Side-chain recognition between an antibody Fv and a DUF1573 protein

The target was a DUF1573 domain-containing protein from Flavobacteriaceae: MKNFFAIMMFVFAGVAMNAQANMKFDTDVVDYGTIIQNADGVRTFKVTNTGNEDLIIKDIKSTCGCTVPQKPKGPIAPGATAEIKVKYDTKRLGPIRKTITVYANTENSPYPLKIKGMINKE

The starting Fv, with its heavy and light chains each numbered sequentially, was: VH: EVQLVESGGGLVQPDGSLRLSCAVSGYSLDEEVEDNWIRQAPGKGLEWVASVDSDEDRDYNPSVKGRITISRDDSKNTFYLQMNSLRAEDTAVYYCARKEATFYSNGFGVWGQGTLVTVSS VL: DIQLTQSPSSLSASVGDRVTITCRASQSIDSFFGSRLNWYQQKPGKAPKLLIYAAEKLESGVPSRFSGSGSGTDFTLTISSLQPEDFATYYCQQNDYYPFTFGQGTKVEIK

Predicted structure:
């Protein structure tokens, strides 16, 4: 056990990498499906920090005022998962097709997310 | 700094057509922004007319839907307002205005100087 | 549609006065991500100028005598000490839901 532990510690030291955060999303696209006007417009993207440094979401931008993102409070520790909420204005009839861009302290930033769906009249 | 310059205003007869242009400088149209037309009839308040965003989604005030079309041309850094079947109540100064699609929605932060459209016989 | 009603429609004031303008929305402005209620100043022959965004946030380059407050249906623009350059028409505007709408305006005149 003592020699086994020493070998494992040496291997870890030999593969040390630069500290880096990384975003991994469960999905890049959230589909509202077909919903009626004034239905609940809040949906969620799940992001996991797959890096070894705290993930900091700096900003989240959307393409119009009809789509409002909410970023997580505070840093996301390595291995942790957080939620990014988005609210779509469901008074708007017709197709949902919008891009939400996440800016973070990662090499895969900026990161595009999409929402889609259809809003029908009641 | 971003600048917006409207052009294409003038005198037009009822039921006529007119195309307004907004030239954008100091910023690229491929940024995450929303471009808008807002009008003001003489002596009156402000009325939002139409918007187009970087996903090319378009929205219109119900008062103009079916007669007015907004469009954008990223290669020319320009967006447009095509107005058809013009009526006397369309007489106004037309402003182009830019809204950044930000977390807090900053309002219409950049405006052009306006171009006058007069609908009269 | 969200109708915005400003009060008063006009007012007369002297340099140094505190001025308060109200904006009432016909429906609650959603505050889930911040209230998207904005204030503009317009002088004759000029384009509007953004003063306040998100109900309370001061636009870059705007003097600190301007402030905004409110939530839900009731919003206020305050000018703490009116200056000669502040005589203008003021508009509230919402972009919470389409169509985007403006209040009818409040004209601030010199007494």

All structures and effects on binding described here were computed rather than measured, and would have to be confirmed by experiment.

Round 1. Heavy F103D and light D96K, made together in the starting design, were predicted to be harmful. Heavy Phe103 had rested against target Pro69 and Gln70, while light Asp96 only grazed target Asp89. The variant could not be placed reliably on the target. Putting a carboxylate where a ring had packed may have been costly, but the charge reversal in the light chain could also have been responsible.

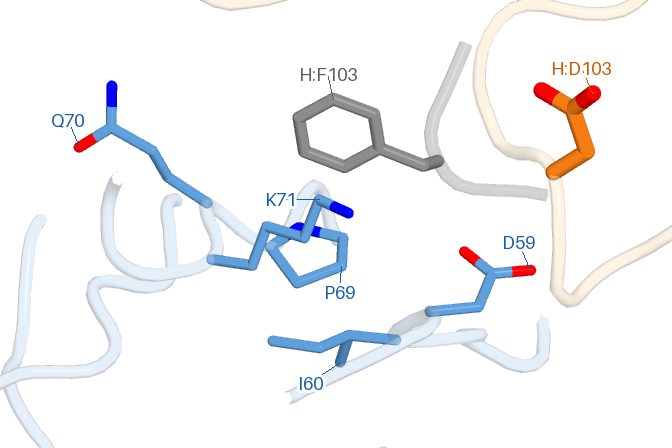
Heavy F103D, laid onto the earlier design's pose near target Pro69 and Gln70, with the old side chain in gray, the new one in orange and target residues in blue. Throughout, dashed lines are the polar contacts of just the one model drawn; some don't hold up in repeat predictions, and the text doesn't count them.

Round 2. With heavy D59T and light R36S, predicted affinity was lower than for the baseline, still the starting design. Heavy Asp59 had formed a salt bridge with target Arg92, and light Arg36 had lain against target Val68 while hydrogen bonding to the Gly65 backbone. No dependable structure emerged, but threonine lacks the charge for that bridge and serine lacks the reach of arginine, so either loss could have mattered.

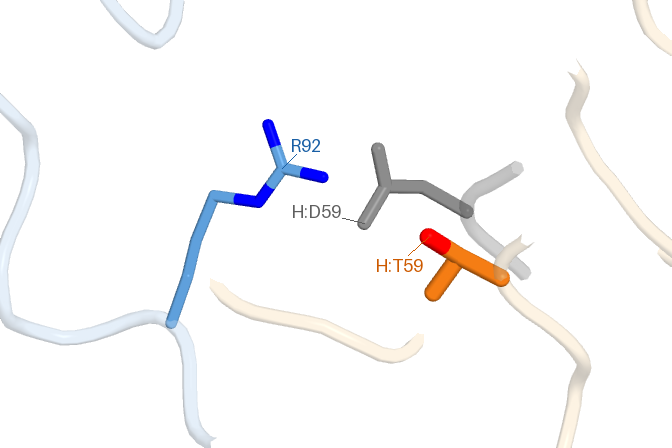
Heavy D59T beside target Arg92.

Round 3. The single change heavy D55K lowered predicted affinity. The aspartate, in CDR-H2, had packed against target Thr63 and hydrogen bonded to both that residue and the Thr99 backbone. The lysine's position remained uncertain. Its ammonium group cannot accept hydrogen bonds as a carboxylate does, and it would probably have been repelled by the neighboring target Lys98.

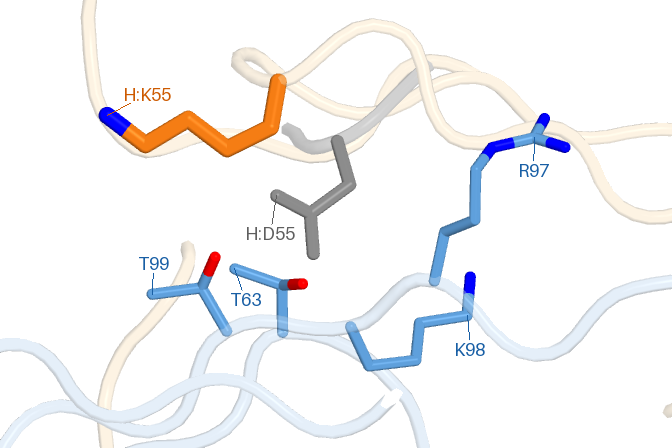
Heavy D55K with target Thr63, Arg97, Lys98 and Thr99.

Round 4. Heavy D57Y, in the same loop, was predicted to be harmful. Heavy Asp57 had lain along target Lys98 and formed a salt bridge with it. A tyrosine ring can pack against a lysine, but it offers no countercharge. Although the variant's contacts were unresolved, the result suggested that this site needed the charge or the compactness of aspartate.

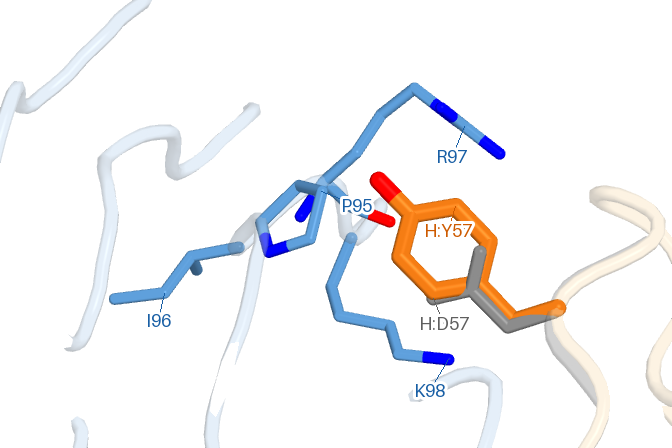
Heavy D57Y, laid onto the earlier design's pose beside target Pro95, Ile96, Arg97 and Lys98.

Round 5. For heavy D53L, predicted affinity fell below the baseline. Heavy Asp53 had sat against target Thr63 and Cys64 and, like heavy Asp57, paired with target Lys98. The leucine variant gave no trustworthy arrangement. Leucine branches much as aspartate does but is nonpolar, so it plausibly left the lysine's charge less well compensated.

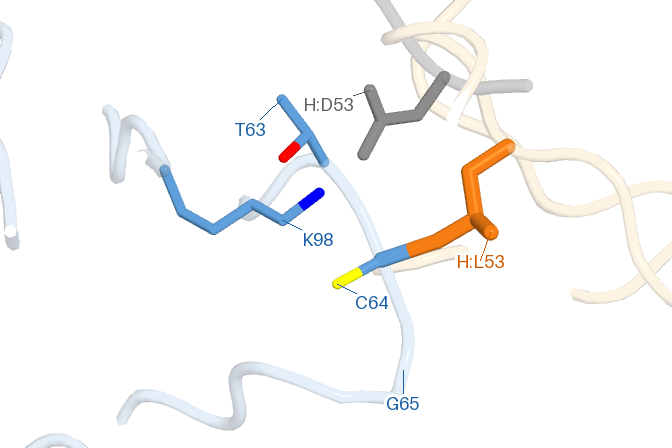
Heavy D53L among target Thr63, Cys64, Gly65 and Lys98.

Round 6. Light Q27E was predicted to be harmless but brought no advantage, and it was not kept. The glutamine, in CDR-L1, had hydrogen bonded to target Lys91. Glutamate could in principle turn that bond into a salt bridge, but the modelled complex was too uncertain to show one. Ion pairs exposed to water often add little, which may have been the case here.

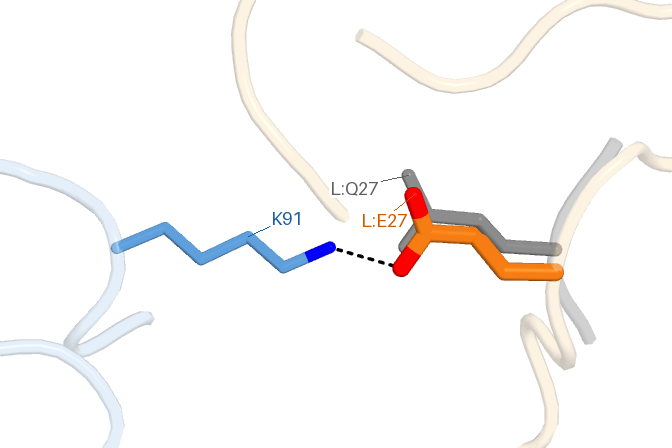
Light Q27E next to target Lys91.

Round 7. Heavy S54E gave a lower predicted affinity. The serine had made only glancing contact with target Thr63, and the glutamate could not be located with confidence, so the contacts did not explain the result. One possibility was that a larger, charged side chain between heavy Asp53 and Asp55 disturbed a loop already crowded with acids.

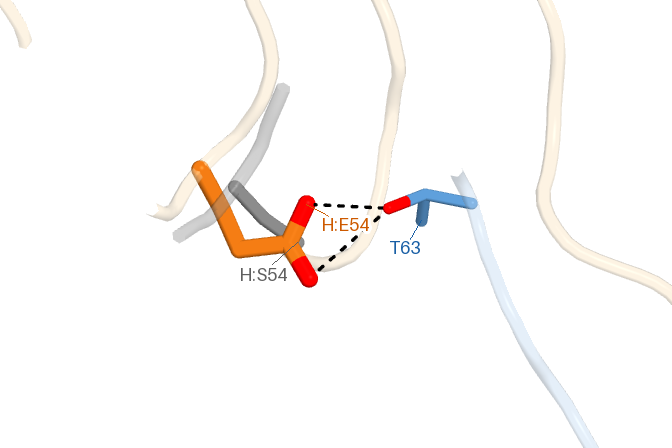
Heavy S54E near target Thr63.

Round 8. After heavy E32D, predicted affinity was essentially unchanged, and the baseline stayed as it was. Heavy Glu32, in CDR-H1, had hydrogen bonded to target Thr101. The shorter aspartate preserved that bond and also packed against target Lys61, while heavy Glu34 gained a hydrogen bond to the backbone of target Gly65. Either acid apparently suited the position, and the added contacts brought no evident benefit.

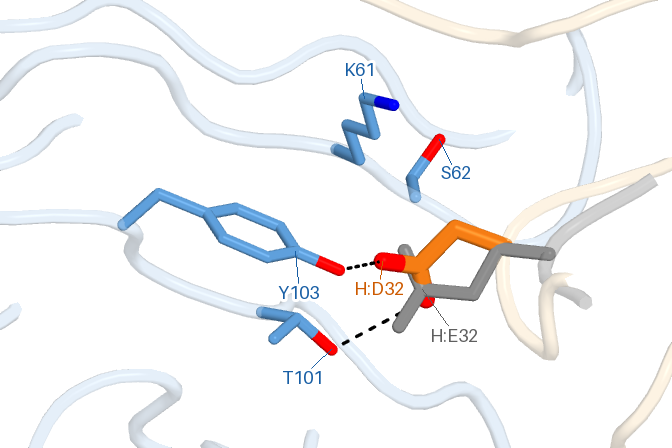
Heavy E32D with target Lys61, Ser62, Thr101 and Tyr103.

Round 9. Heavy F103S combined with light F33Y was predicted to be neutral, and neither was carried forward. Both phenylalanines had packed against target Pro69 and Gln70, with light Phe33 also reaching target Val68 and Lys87. The new contacts could not be established. The ring at heavy 103 appeared dispensable, unless the tyrosine made up for it, so the result of round 1 may have owed more to the new charges than to lost packing.

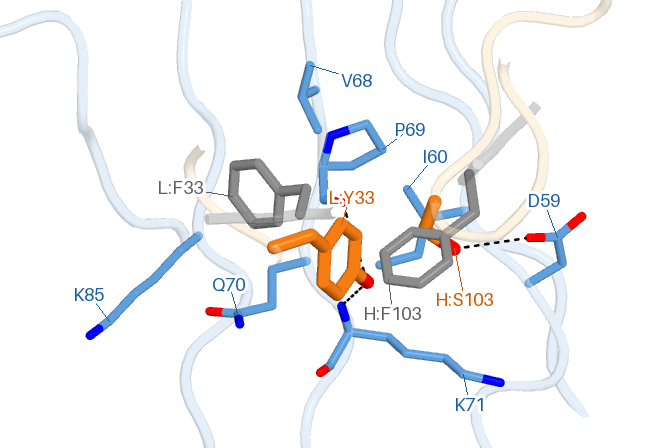
Light F33Y and heavy F103S around target Val68, Pro69, Gln70 and Lys71.

Round 10. The pair heavy E32R and heavy D55N reduced predicted affinity. The original acids had hydrogen bonded to the target, heavy Glu32 to Thr101 and heavy Asp55 to Thr63 and the Thr99 backbone. No reliable geometry was obtained for their replacements. Both changes made the binder more positive opposite a surface bearing target Lys61 and Lys98, a likely cost that could not be divided between them.

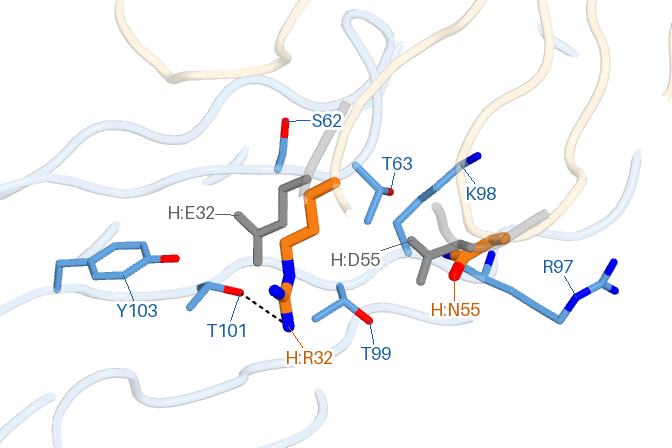
Heavy E32R and heavy D55N with target Thr63, Lys98, Thr99 and Thr101.

Round 11. Heavy D53V was predicted to be harmful. It removed the carboxylate that had paired with target Lys98 beside Thr63 and Cys64, and where the valine would sit was unclear. Since leucine had fared similarly in round 5, the missing charge seemed a better explanation than the size of the nonpolar replacement.

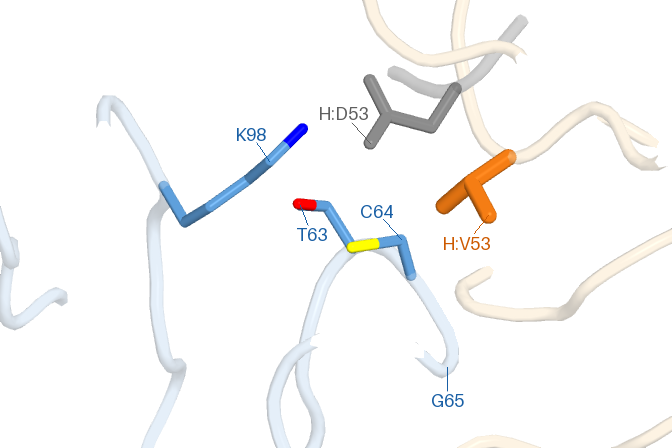
Heavy D53V among target Thr63, Cys64, Gly65 and Lys98.

Round 12. Heavy Y104F was predicted to be helpful, and this variant became the baseline. The tyrosine, in CDR-H3, had made no lasting contact with the target, whereas phenylalanine packed against target Asp59 and Lys71. Elsewhere, heavy Glu34 came to rest on target Cys64 and hydrogen bonded to the Gly65 backbone. Without a hydroxyl to accommodate or strip of water, the ring may have settled more readily against the aliphatic parts of the target's charged side chains.

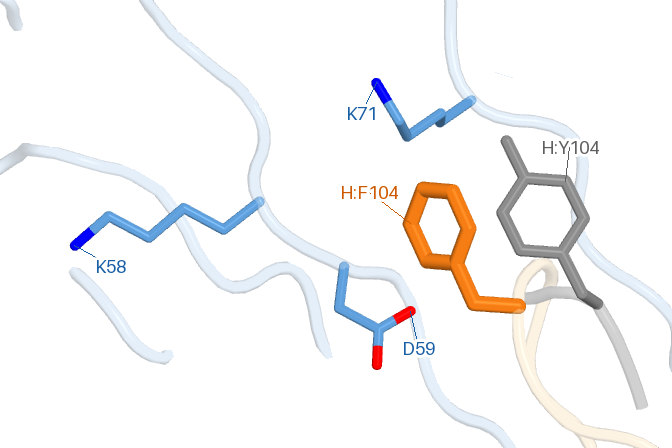
Heavy Y104F near target Lys58, Asp59 and Lys71, with the old binder laid onto the new pose.

Round 13. Light F32Y and light R36Y together left predicted affinity lower than in the new baseline. There, light Phe32 had packed against target Gln70 and Lys85, and light Arg36 against target Val68. How the tyrosines met the target was not resolved. The added hydroxyl at light 32 may have fitted poorly, or a rigid ring may have been an awkward substitute for the flexible, charged arginine.

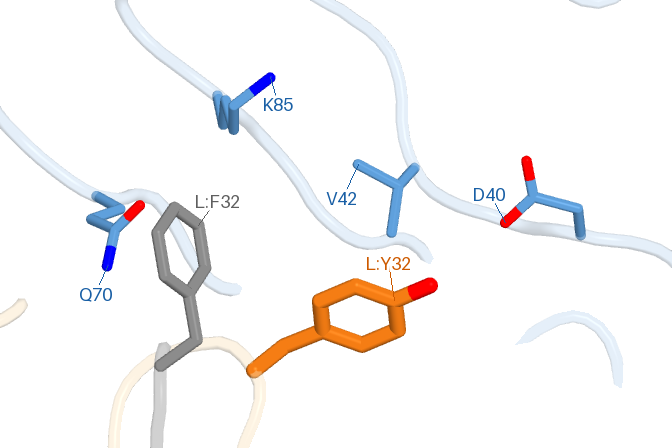
Light F32Y with target Asp40, Val42, Gln70 and Lys85.

Round 14. With heavy A101E and light S31V, predicted affinity was higher, and both changes entered the baseline. Heavy Ala101 had hydrogen bonded through its backbone to target Ser62 and touched Cys64. Glutamate kept the bond between the backbones, though not alanine's additional bond to Ser62, and spread its packing across target Ser62, Cys64 and Gly65. Further along the loop, heavy Thr102 and the backbone of heavy Phe103 gained hydrogen bonds to target Asp59. Light 31 had no consistent contact as either serine or valine. The contacts thus pointed to a better seated CDR-H3, with no salt bridge from the new glutamate, although neither change was tested alone.

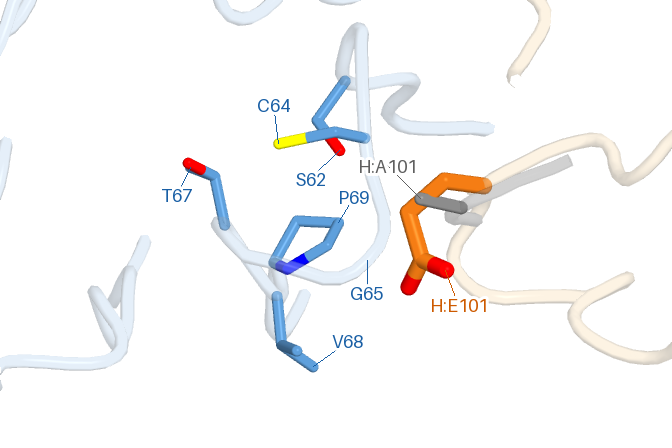
Heavy A101E beside target Ser62, Cys64, Gly65 and Thr67.

Round 15. Heavy D55E with light Y97S raised predicted affinity, and both were carried forward. In the baseline, heavy Asp55 had packed against and hydrogen bonded to target Thr63 and formed a salt bridge with Lys98. Glutamate retained these contacts, lay along target Lys98, and hydrogen bonded to Thr99 at both side chain and backbone, while its own backbone bonded to target Arg97. Light Tyr97 had packed against target Asp89, whereas serine merely brushed Asp89 and Lys91. Other contacts shifted too: heavy Glu32 met target Lys61 and Thr63, and light Val31 met target Val68, while light Asp30 lost its salt bridge to target Lys87 and light Phe33 its packing on target Val42 and Val68. The same charge on a longer side chain plausibly suited heavy 55, but the smaller residue at light 97 may also have allowed the interface to resettle.

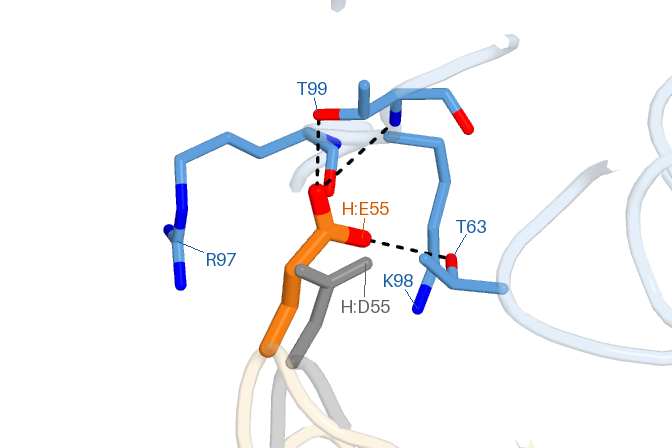
Heavy D55E with target Thr63, Arg97, Lys98 and Thr99.

Round 16. Heavy E34Q and light D96Y were predicted to be harmless as a pair, but no improvement, so the baseline was retained. Heavy Glu34 had packed against target Cys64 and hydrogen bonded to the Gly65 backbone, whereas glutamine only skimmed that loop. Light Asp96 had scarcely reached target Asp89, but the tyrosine hydrogen bonded to target Lys87, and light Ser97 gained a bond to target Asp89. Meanwhile heavy Asp57 stopped packing against target Lys98, and heavy Glu100 lost a salt bridge to target Lys61. Gains on the light chain may have offset losses on the heavy chain.

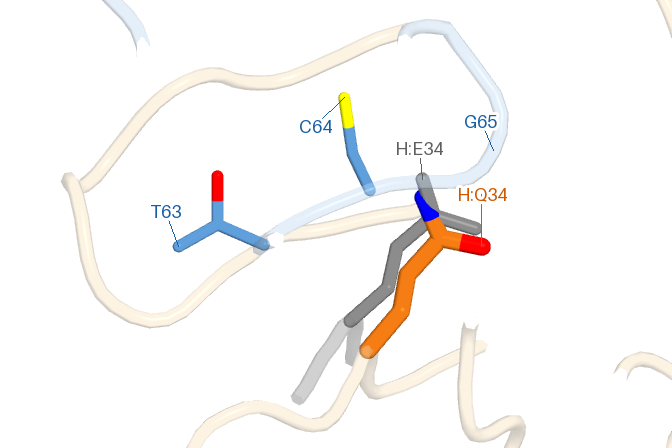
Heavy E34Q next to target Thr63, Cys64 and Gly65.

Round 17. Heavy D59Y together with light Y98N was predicted to be harmful, and neither was kept. The new heavy tyrosine packed against target Arg92 and hydrogen bonded to Arg92 and Lys98, but the aspartate's salt bridge to Arg92 was gone. Light Tyr98 had packed against target Cys66 and Arg92 and bonded through its backbone to target Asp89 and Lys91; asparagine kept only the bond to Asp89. Heavy Asp57 gained a salt bridge to target Arg97 while losing its packing on Lys98, and heavy Glu100 parted from target Lys61. The new polar contacts apparently did not repay the lost ion pairs and aromatic packing, though the share of each change was unknown.

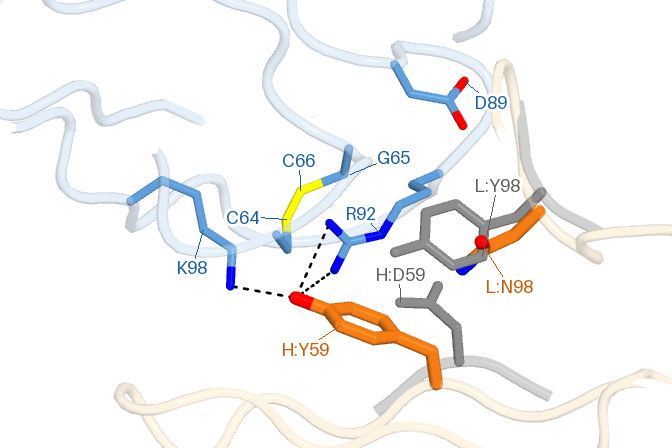
Light Y98N and heavy D59Y around target Cys66, Asp89, Arg92 and Lys98.

The best design overall was that of round 15, carrying heavy D55E, A101E and Y104F with light S31V and Y97S. Its predicted affinity was far higher than that of the starting design, and its interface was modelled with moderate confidence.

Its sequence was: VH: EVQLVESGGGLVQPDGSLRLSCAVSGYSLDEEVEDNWIRQAPGKGLEWVASVDSEEDRDYNPSVKGRITISRDDSKNTFYLQMNSLRAEDTAVYYCARKEETFFSNGFGVWGQGTLVTVSS VL: DIQLTQSPSSLSASVGDRVTITCRASQSIDVFFGSRLNWYQQKPGKAPKLLIYAAEKLESGVPSRFSGSGSGTDFTLTISSLQPEDFATYYCQQNDSYPFTFGQGTKVEIK

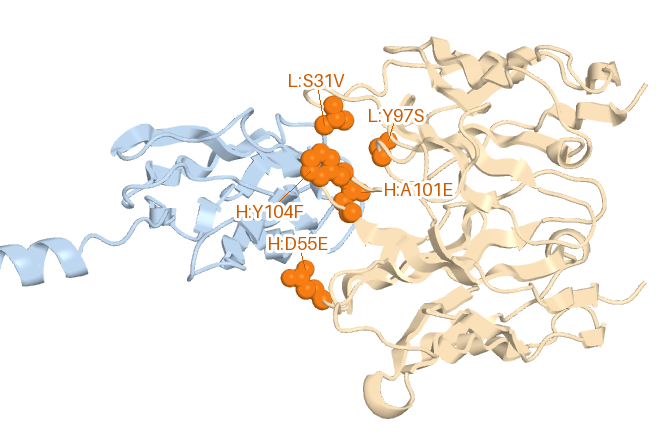
The whole final complex, with the target in pale blue, the binder in pale orange and the side chains that differ from the start as orange spheres.

The predictions favored an acidic CDR-H2 facing the target's basic residues, with heavy Asp53, Glu55 and Asp57 gathered around target Lys98 and heavy Asp59 paired with target Arg92. Either acid served at heavy 32, opposite target Thr101. In the best design, heavy Glu100 paired with target Lys61, and heavy Glu34 and Glu101 engaged the target stretch from Ser62 to Gly65 through packing and hydrogen bonds to its backbone. The glutamates at heavy 55 and 101 were each supported only alongside a light chain change.

Around these polar contacts, the predictions favored aromatic packing. Phenylalanine was preferred to tyrosine at heavy 104, against target Asp59 and Lys71, the only predicted gain traced to a single change. Light Phe32 covered the surface around target Val42, Val68, Gln70 and Lys85, with light Val31 and Arg36 also on Val68, and light Tyr98 lay against target Cys66 and Arg92.

The predictions disfavored nonpolar side chains at heavy 53, lysine at heavy 55 and tyrosine at heavy 57, and every variant that removed one of the target-binding acids of CDR-H2 had lower predicted affinity. Glutamate at heavy 54 was also disfavored, and at light 27 it added nothing, so the modelled preference was for carboxylates placed to meet particular partners, rather than for negative charge in general.